# Mutating a nanobody against an OmpH family protein

Our target was an OmpH family outer membrane protein from a Saprospirales bacterium: MMKRILTLLVLVSAVGYTASAQRIAVIDIQEILSNMKEYSSAEKQLDDVAAGWRQEVSIEYDKIKSLYNKYQAEQVLLSDADKKKREDEIVEAEAAVRELQKRKFGPEGDLFLKRQELVAPVQEKVFSAIEDFAADRGYDLIFDKAGSTGLLFTSDEYDKTADLKKRLGVK

Our starting binder was this nanobody: EVQLVESGGGLVQPGRSLTLSCAASGFNFIRYYTGWYRQAPGKQRELVAAIDILFTDYADSVKGRFTISRDNAKNSIYLQMNSLRPEDTALYYCAATSLLKPETYWGQGTQVTVSS

Predicted structure:
């Protein structure tokens, strides 16, 4: 009687572990994100802001180019003191443009802060949906289909991209 | 403990290619804005390339020559540097910044030297 009960317990445990030990899904995160209007809007806003700031920098460099061309054309007529004044003006303008570039495009600069404003809420929305989906369906692991170098094949049954898109109200 | 470990730097000839790697521990890259910065002697540290969950950024000077990628399974980012030029010579740093908190983690840097 005890051997039969122990044998049944081992068999049930083995079947239970095999059947439910690892539930895995594969999701194409890029497919999900690219179909969200918040992401398309963020991409356009970031592109527009960067283009505007690059134009601002370009305008300032054009002013510096004009200062330099004028100095070259006139320098034979200038005293040494006037030459130094003109050179100092150009050096100061160049330093100011480099500081502007750093403020806009440097680490933790204005472009990064704008990205943080636009992308963080979308990122949180998607990862929260993935976590809720995993909890609701009992998934232990979810792989990004496009971001894994070790994922050589998945059956369509494992691909839950459409289910995630429905949960997020996408398409 | 957060750590970023760069590798793959070295001396290469102009026009050749090099791949940098950065492996992270203590956090997952997928939730961070991660990438590569470089600093040449006497110059300020500048962005080279960065990636978050969807977007990539490139400095104008490297666009079309450099490609950033991320391998979530290895918790690593890579910088493929093609058509290298002497002006690409710099100390290259891996960095990761949380989109939720303004805190940046830096690696120790890996030297890339492009010379004949």
């Amino acid at each position: 009687m005890m051997k039969r009960i122990l044998t049944l317990l081992v068999l049930v445990s083995a079947v239970g572990y095999t059947a439910s030990a690892q539930r895995i899904a594969v999701i194409d995160i890029q497919e999900i994100l690219s179909n969200m209007k918040e992401y398309s809007s963020a991409e356009k806003q970031l592109d527009d802001v960067a283009a505007g700031w690059r134009q601002e920098v370009s305008i300032e460099y054009d002013k510096i180019k004009s200062l330099y061309n004028k100095y070259q054309a006139e320098q034979v007529l200038l005293s040494d003191a006037d030459k130094k004044k003109r050179e100092d003006e150009i050096v100061e303008a160049e330093a100011a443009v480099r500081e502007l570039q750093k403020r806009k495009f440097g680490p933790e600069g204005d472009l990064f802060l704008k990205r943080q404003e636009l992308v963080a809420p979308v990122q949180e929305k998607v990862f929260s949906a993935i976590e809720d989906f995993a909890a609701d369906r009992g998934y232990d692991l979810i792989f990004d289909k496009a971001g894994s170098t070790g994922l050589l094949f998945t059956s369509d049954e494992y691909d839950k991209t459409a289910d995630l898109k429905k949960r997020l109200g996408v398409k | 403990e957060v750590q970023l470990v760069e590798s793959g730097g070295g001396l290469v000839q102009p026009g050749r290619s090099l791949t940098l790697s950065c492996a992270a521990s203590g956090f997952n890259f997928i939730r961070y804005y991660t990438g590569w910065y470089r600093q040449a002697p006497g110059k300020q540290r500048e962005l080279v390339a960065a990636i978050d969950i969807l977007f990539t950024d490139y400095a104008d000077s490297v666009k079309g020559r450099f490609t950033i990628s991320r391998d979530n399974a290895k918790n690593s980012i890579y910088l493929q540097m093609n058509s290298l030029r002497p002006e690409d010579t710099a100390l290259y740093y891996c960095a990761a910044t949380s989109l939720l908190k303004p805190e940046t983690y830096w690696g120790q840097g890996t030297q890339v030297t492009v010379s004949s």

The site was largely helical. The binder's CDR1 lay against target Phe127, CDR2 reached target Leu33, Tyr39 and Arg115, and CDR3 covered target Phe112 and Gln116, beside a loop carrying Pro107 and Glu108. Numbering ran sequentially along each chain, without an antibody scheme. Every structure and binding effect here was predicted by computer, and none was measured.

## p.Asp57Ser

We began in CDR2, where Asp57 formed a salt bridge with target Arg115. Placed in the starting design, p.Asp57Ser shifted predicted binding very unfavorably. The candidate had no reliable bound arrangement, plausibly because neutral serine could not replace the charge pairing. The starting design remained the current lead.

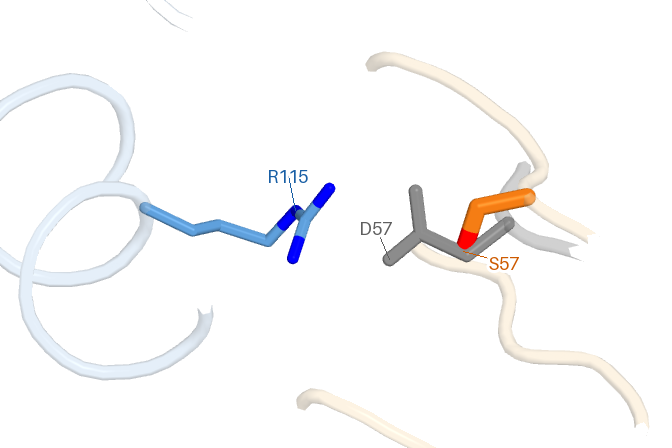
Here p.Asp57Ser is laid onto the earlier pose near target Arg115, with the old side chain gray, the new one orange and target residues blue. The close-ups each come from a single predicted structure, whose polar contacts are dashed; only those that persist from model to model count as bonds in the text.

## p.Thr97Leu

Thr97, in CDR3, rested against target Phe112. We made a change to the binder, p.Thr97Leu, and the predicted outcome was an improvement.

Leucine kept that contact, and its larger, nonpolar side chain probably suited the aromatic ring better. CDR2 also shifted: Asp52 gained a hydrogen bond to target Tyr39 and Ile53 a backbone hydrogen bond to target Gln30, while Phe55 left target Ala42 and Leu46. This candidate became the current lead.

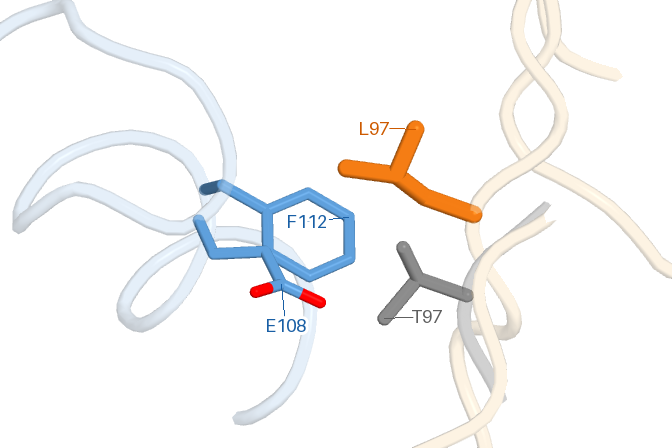
The mutation p.Thr97Leu is shown with target Glu108 and Phe112.

## p.Leu97Asn/p.Ser98Gly

Leu97 touched target Phe112, and Ser98 made a backbone hydrogen bond to target Gln116. With p.Leu97Asn/p.Ser98Gly, the binder was expected to bind far less tightly, and it could not be placed with confidence. A polar amide may have been a poor partner for the ring, though the mutations were not separated. We kept neither.

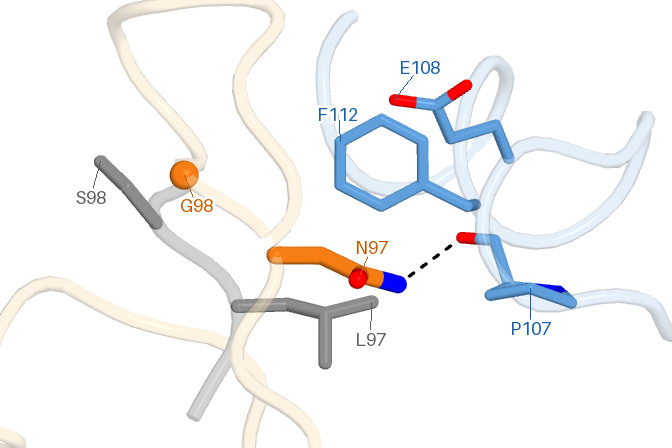
The pair p.Leu97Asn/p.Ser98Gly appears with target Pro107, Glu108 and Phe112.

## p.Leu54Pro/p.Leu99Pro

Leu54 in CDR2 lay against target Gln30, Leu33, Ser34 and Tyr39, and Leu99 in CDR3 against target Phe112, Arg115 and Gln116. For p.Leu54Pro/p.Leu99Pro, the computed verdict was strongly unfavorable. No convincing complex emerged, and both leucines stayed. Proline, with its constrained backbone and missing amide hydrogen, could have distorted either loop.

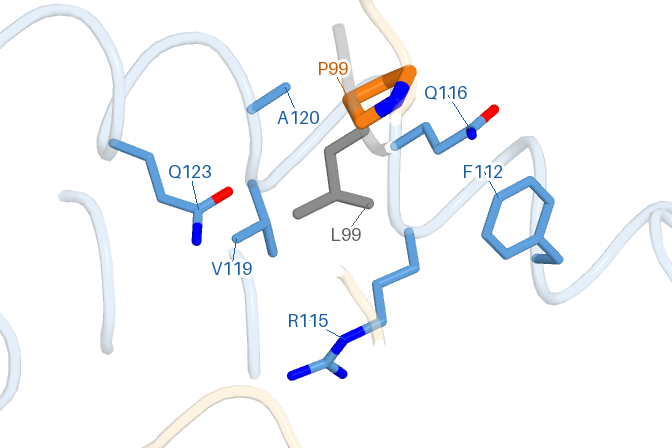
Of this pair, p.Leu99Pro is shown, with target residues including Phe112, Arg115 and Gln116.

## p.Arg31Gln/p.Leu100Asp

Arg31 in CDR1 leaned on target Phe127 and formed a salt bridge with Glu131, while Leu100 in CDR3 touched target Ala120. Placed in the current lead, p.Arg31Gln/p.Leu100Asp shifted predicted binding sharply for the worse, leaving no dependable pose. Removing a positive charge and adding a negative one probably suited this helix poorly, given target Glu124 and Glu131. We dropped the pair.

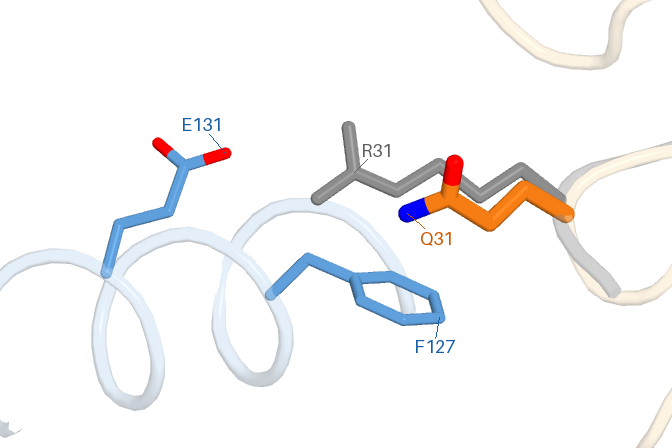
The mutation p.Arg31Gln is overlaid on the earlier pose beside target Phe127 and Glu131.

## p.Leu100Ala

Next came a single change, p.Leu100Ala, at the binder leucine that touched target Ala120. The modelled outcome was an improvement, and we carried it forward.

Alanine made no consistent target contact, although binder Thr104 gained packing against target Glu108. The contacts did not readily explain the gain; perhaps a smaller side chain let CDR3 settle more comfortably.

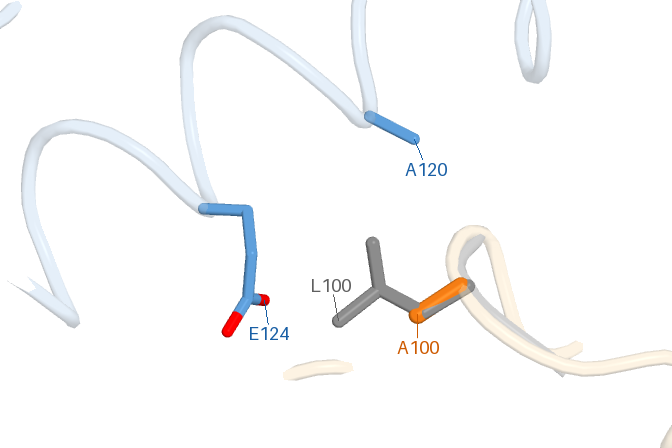
The mutation p.Leu100Ala is shown with target Ala120 and Glu124.

## p.Ser98Gly/p.Thr104His

In CDR3, Ser98 had its backbone hydrogen bond to target Gln116, and Thr104 both touched and hydrogen-bonded to target Glu108. With p.Ser98Gly/p.Thr104His, the binder was expected to bind more tightly.

Gly98 preserved the backbone bond. His104 gave up threonine's hydrogen bond but lay against both target Glu108 and Phe112. Binder Arg45, in the framework, now reached target Pro107, and Ala100 met target Glu124. Wider coverage of the phenylalanine may have helped, but neither mutation could take sole credit. Both joined the current lead.

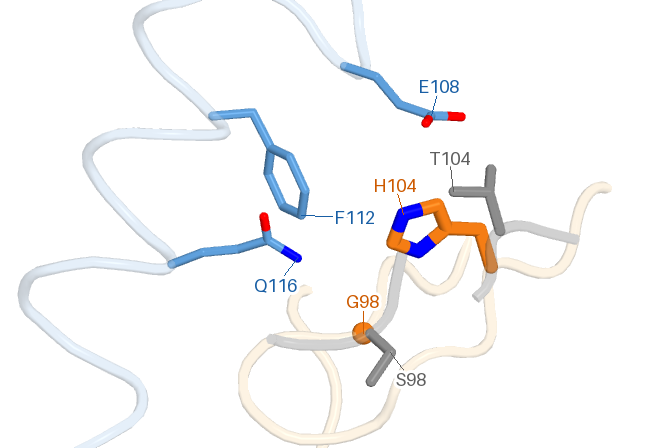
The pair p.Ser98Gly/p.Thr104His appears with target Glu108, Phe112 and Gln116.

## p.Leu97Thr

By now Leu97 contacted both target Pro107 and Phe112. When we looked at the reversion p.Leu97Thr, the predicted verdict was strongly unfavorable.

Threonine still touched target Phe112, but both it and binder Arg45 lost target Pro107, and binder Ile53 lost its backbone bond to target Gln30. Leucine's nonpolar reach apparently helped seat the whole nanobody, and we retained it.

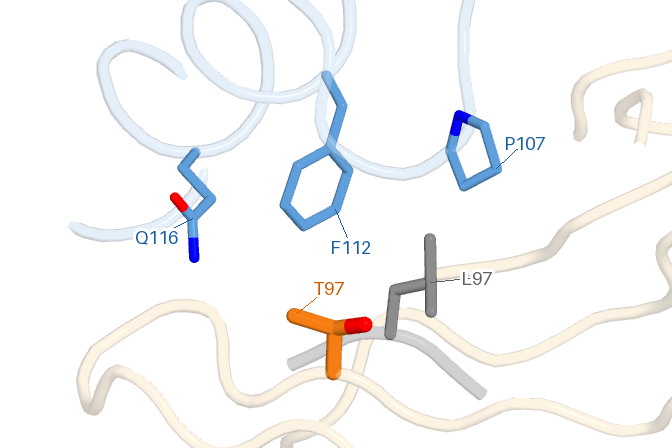
The mutation p.Leu97Thr is shown with target Pro107, Phe112 and Gln116.

## p.Phe55Tyr

Phe55, in CDR2, lay against target Tyr39 and Glu43. Placed in the current lead, p.Phe55Tyr left predicted binding about where it was. Tyrosine kept those contacts and added target Ser40, suggesting that the shared ring mattered and the hydroxyl added little. Phe55 stayed.

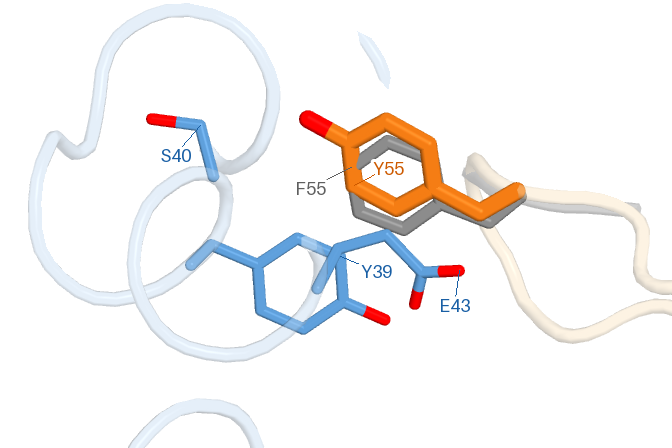
The mutation p.Phe55Tyr appears with target Tyr39, Ser40 and Glu43.

## p.Gly98Glu

Gly98 met target Gln116 through a backbone hydrogen bond. We changed the binder by p.Gly98Glu, and the computed outcome was a steep decline, with no trustworthy placement. Since serine and glycine had both been accommodated, glutamate's size or charge was the likely difficulty. We kept glycine.

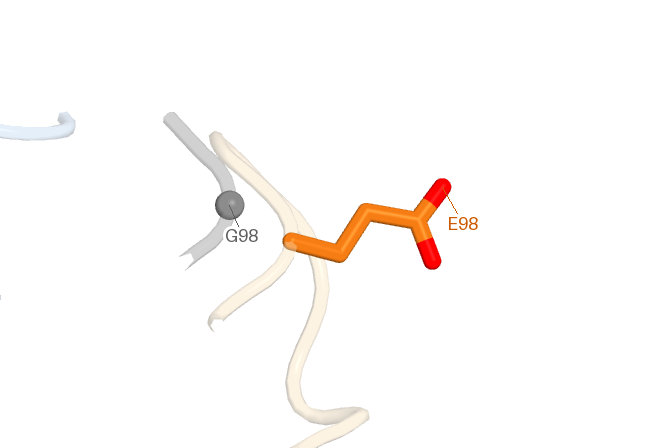
The mutation p.Gly98Glu is shown with no target residue near enough to draw.

## p.Leu99Pro

Leu99 nestled among target Phe112, Arg115, Gln116 and Ala120. With p.Leu99Pro alone, the binder was expected to bind far less tightly, and its position became uncertain. So this proline was damaging even without one at binder position 54, probably by removing packing and bending CDR3. Leu99 remained.

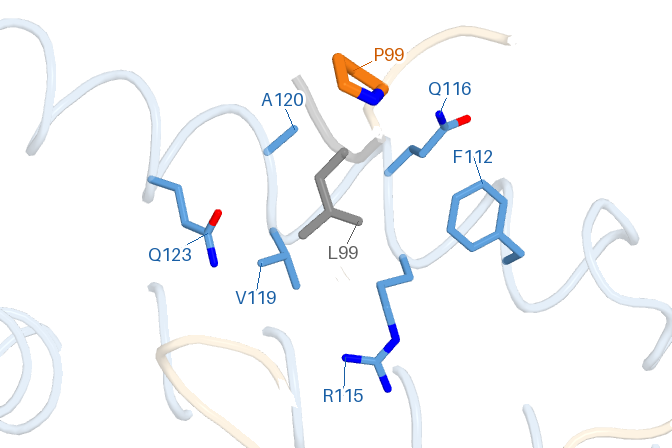
The mutation p.Leu99Pro is laid onto the earlier pose among target residues including Phe112, Arg115, Gln116 and Ala120.

## p.Ile53Gln/p.Leu97Val

Ile53 in CDR2 sat among target Ile29, Leu33, Gln123 and Phe127, with a backbone bond to Gln30. Binder Leu97 spanned target Pro107 and Phe112. For p.Ile53Gln/p.Leu97Val, the modelled verdict was strongly unfavorable, and no clear binding mode appeared. Glutamine may have been too polar for that mostly hydrophobic patch, valine too short, or both. Neither was kept.

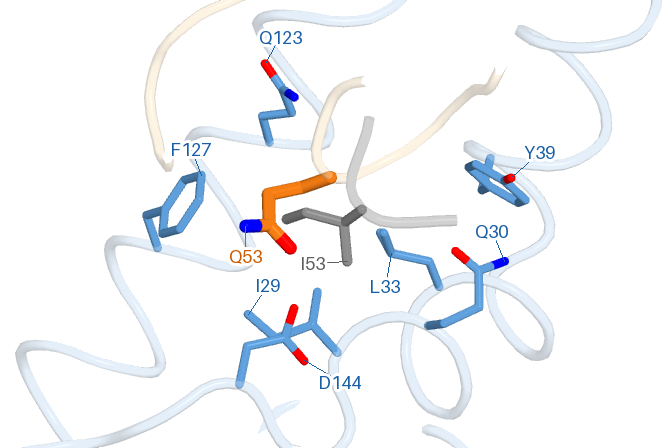
The mutation p.Ile53Gln is shown with target residues including Ile29, Leu33, Gln123 and Phe127.

## p.Leu54Gly/p.Leu97Tyr

Leu54 touched target Leu33, Ser34 and Tyr39, and Leu97 still met target Pro107 and Phe112. Introduced into the current lead, p.Leu54Gly/p.Leu97Tyr shifted predicted binding very unfavorably. The complex could not be modelled reliably. Glycine may have left a gap, or tyrosine may have crowded its neighbors, and we set both aside.

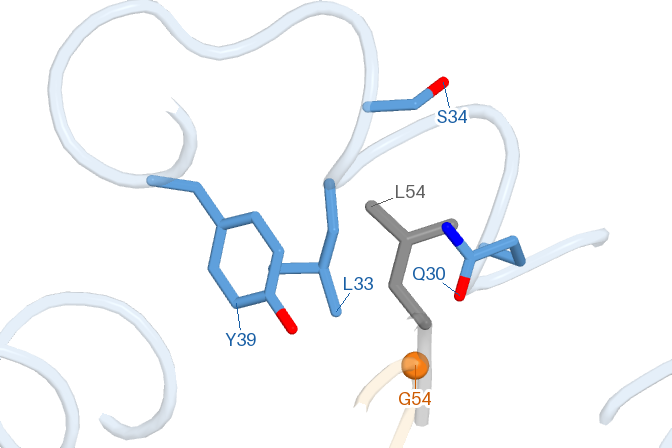
The mutation p.Leu54Gly appears with target Gln30, Leu33, Ser34 and Tyr39.

## p.Ile30Lys/p.Phe55His

Ile30 in CDR1 only grazed target Asp144, while Phe55 rested on target Tyr39 and Glu43. We made the change p.Ile30Lys/p.Phe55His, and the predicted outcome was a decline.

Lys30 reached target Phe127, but His55 lost phenylalanine's partners and merely brushed target Arg115. That lost packing was a plausible cause, though lysine could have contributed. The current lead stood.

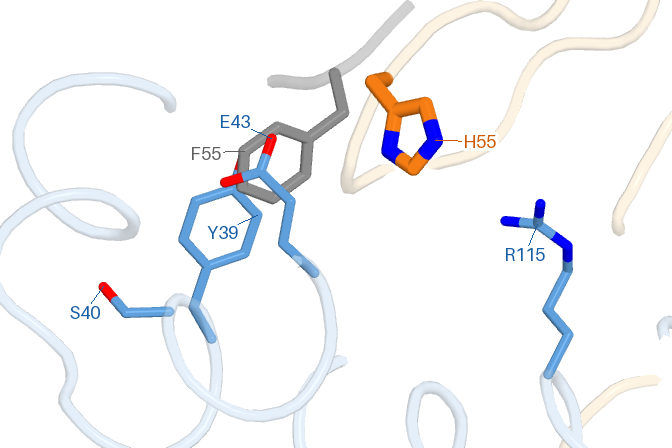
The mutation p.Phe55His is shown with target Tyr39, Ser40, Glu43 and Arg115.

## p.Leu54His

Leu54 lay across target Leu33, Ser34 and Tyr39. With p.Leu54His, the binder was expected to bind less tightly.

Histidine retained only target Ser34, and neighboring binder Ile53 lost target Ile29 and Phe127. The polar ring seemed to fit poorly and to unseat the adjacent hydrophobic packing, so we kept leucine.

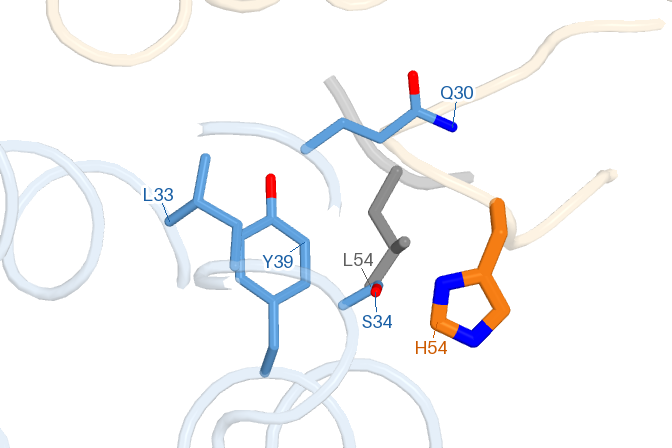
The mutation p.Leu54His appears with target Gln30, Leu33, Ser34 and Tyr39.

## p.Thr97Leu/p.Ser98Gly/p.Leu100Ala/p.Thr104His

The best design overall combined these CDR3 mutations: EVQLVESGGGLVQPGRSLTLSCAASGFNFIRYYTGWYRQAPGKQRELVAAIDILFTDYADSVKGRFTISRDNAKNSIYLQMNSLRPEDTALYYCAALGLAKPEHYWGQGTQVTVSS

It was predicted to bind far better than the start, with moderate confidence in its modelled interface.

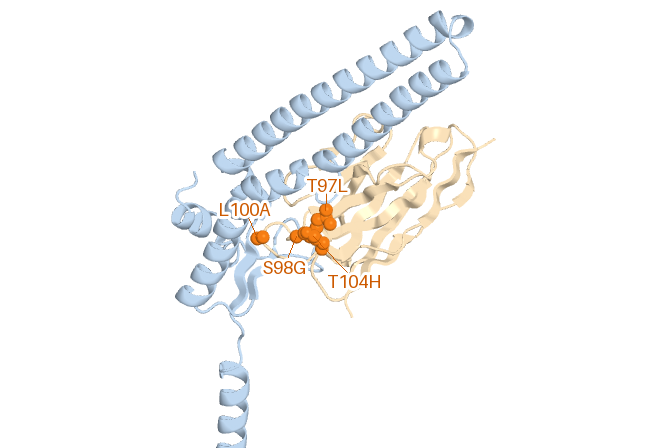
The whole final complex shows the target in pale blue, the binder in pale orange and the side chains that differ from the start as orange spheres.

So what did this target want? In the binder's CDR3, the predictions favored leucines at 97 and 99 around target Phe112, a small alanine at 100, and Gly98 together with His104. In CDR2, they favored hydrophobic Ile53 and Leu54 against target Leu33, phenylalanine or tyrosine at 55 beside target Tyr39, and acidic Asp57 opposite target Arg115.

They disfavored histidine at binder position 54, serine at 57, threonine at 97, glutamate at 98 and proline at 99. The evidence against other replacements for Leu97, against polar residues at 53 and histidine at 55, and against more negative charge near target Glu124 and Glu131 came only from paired mutations, and so was less certain.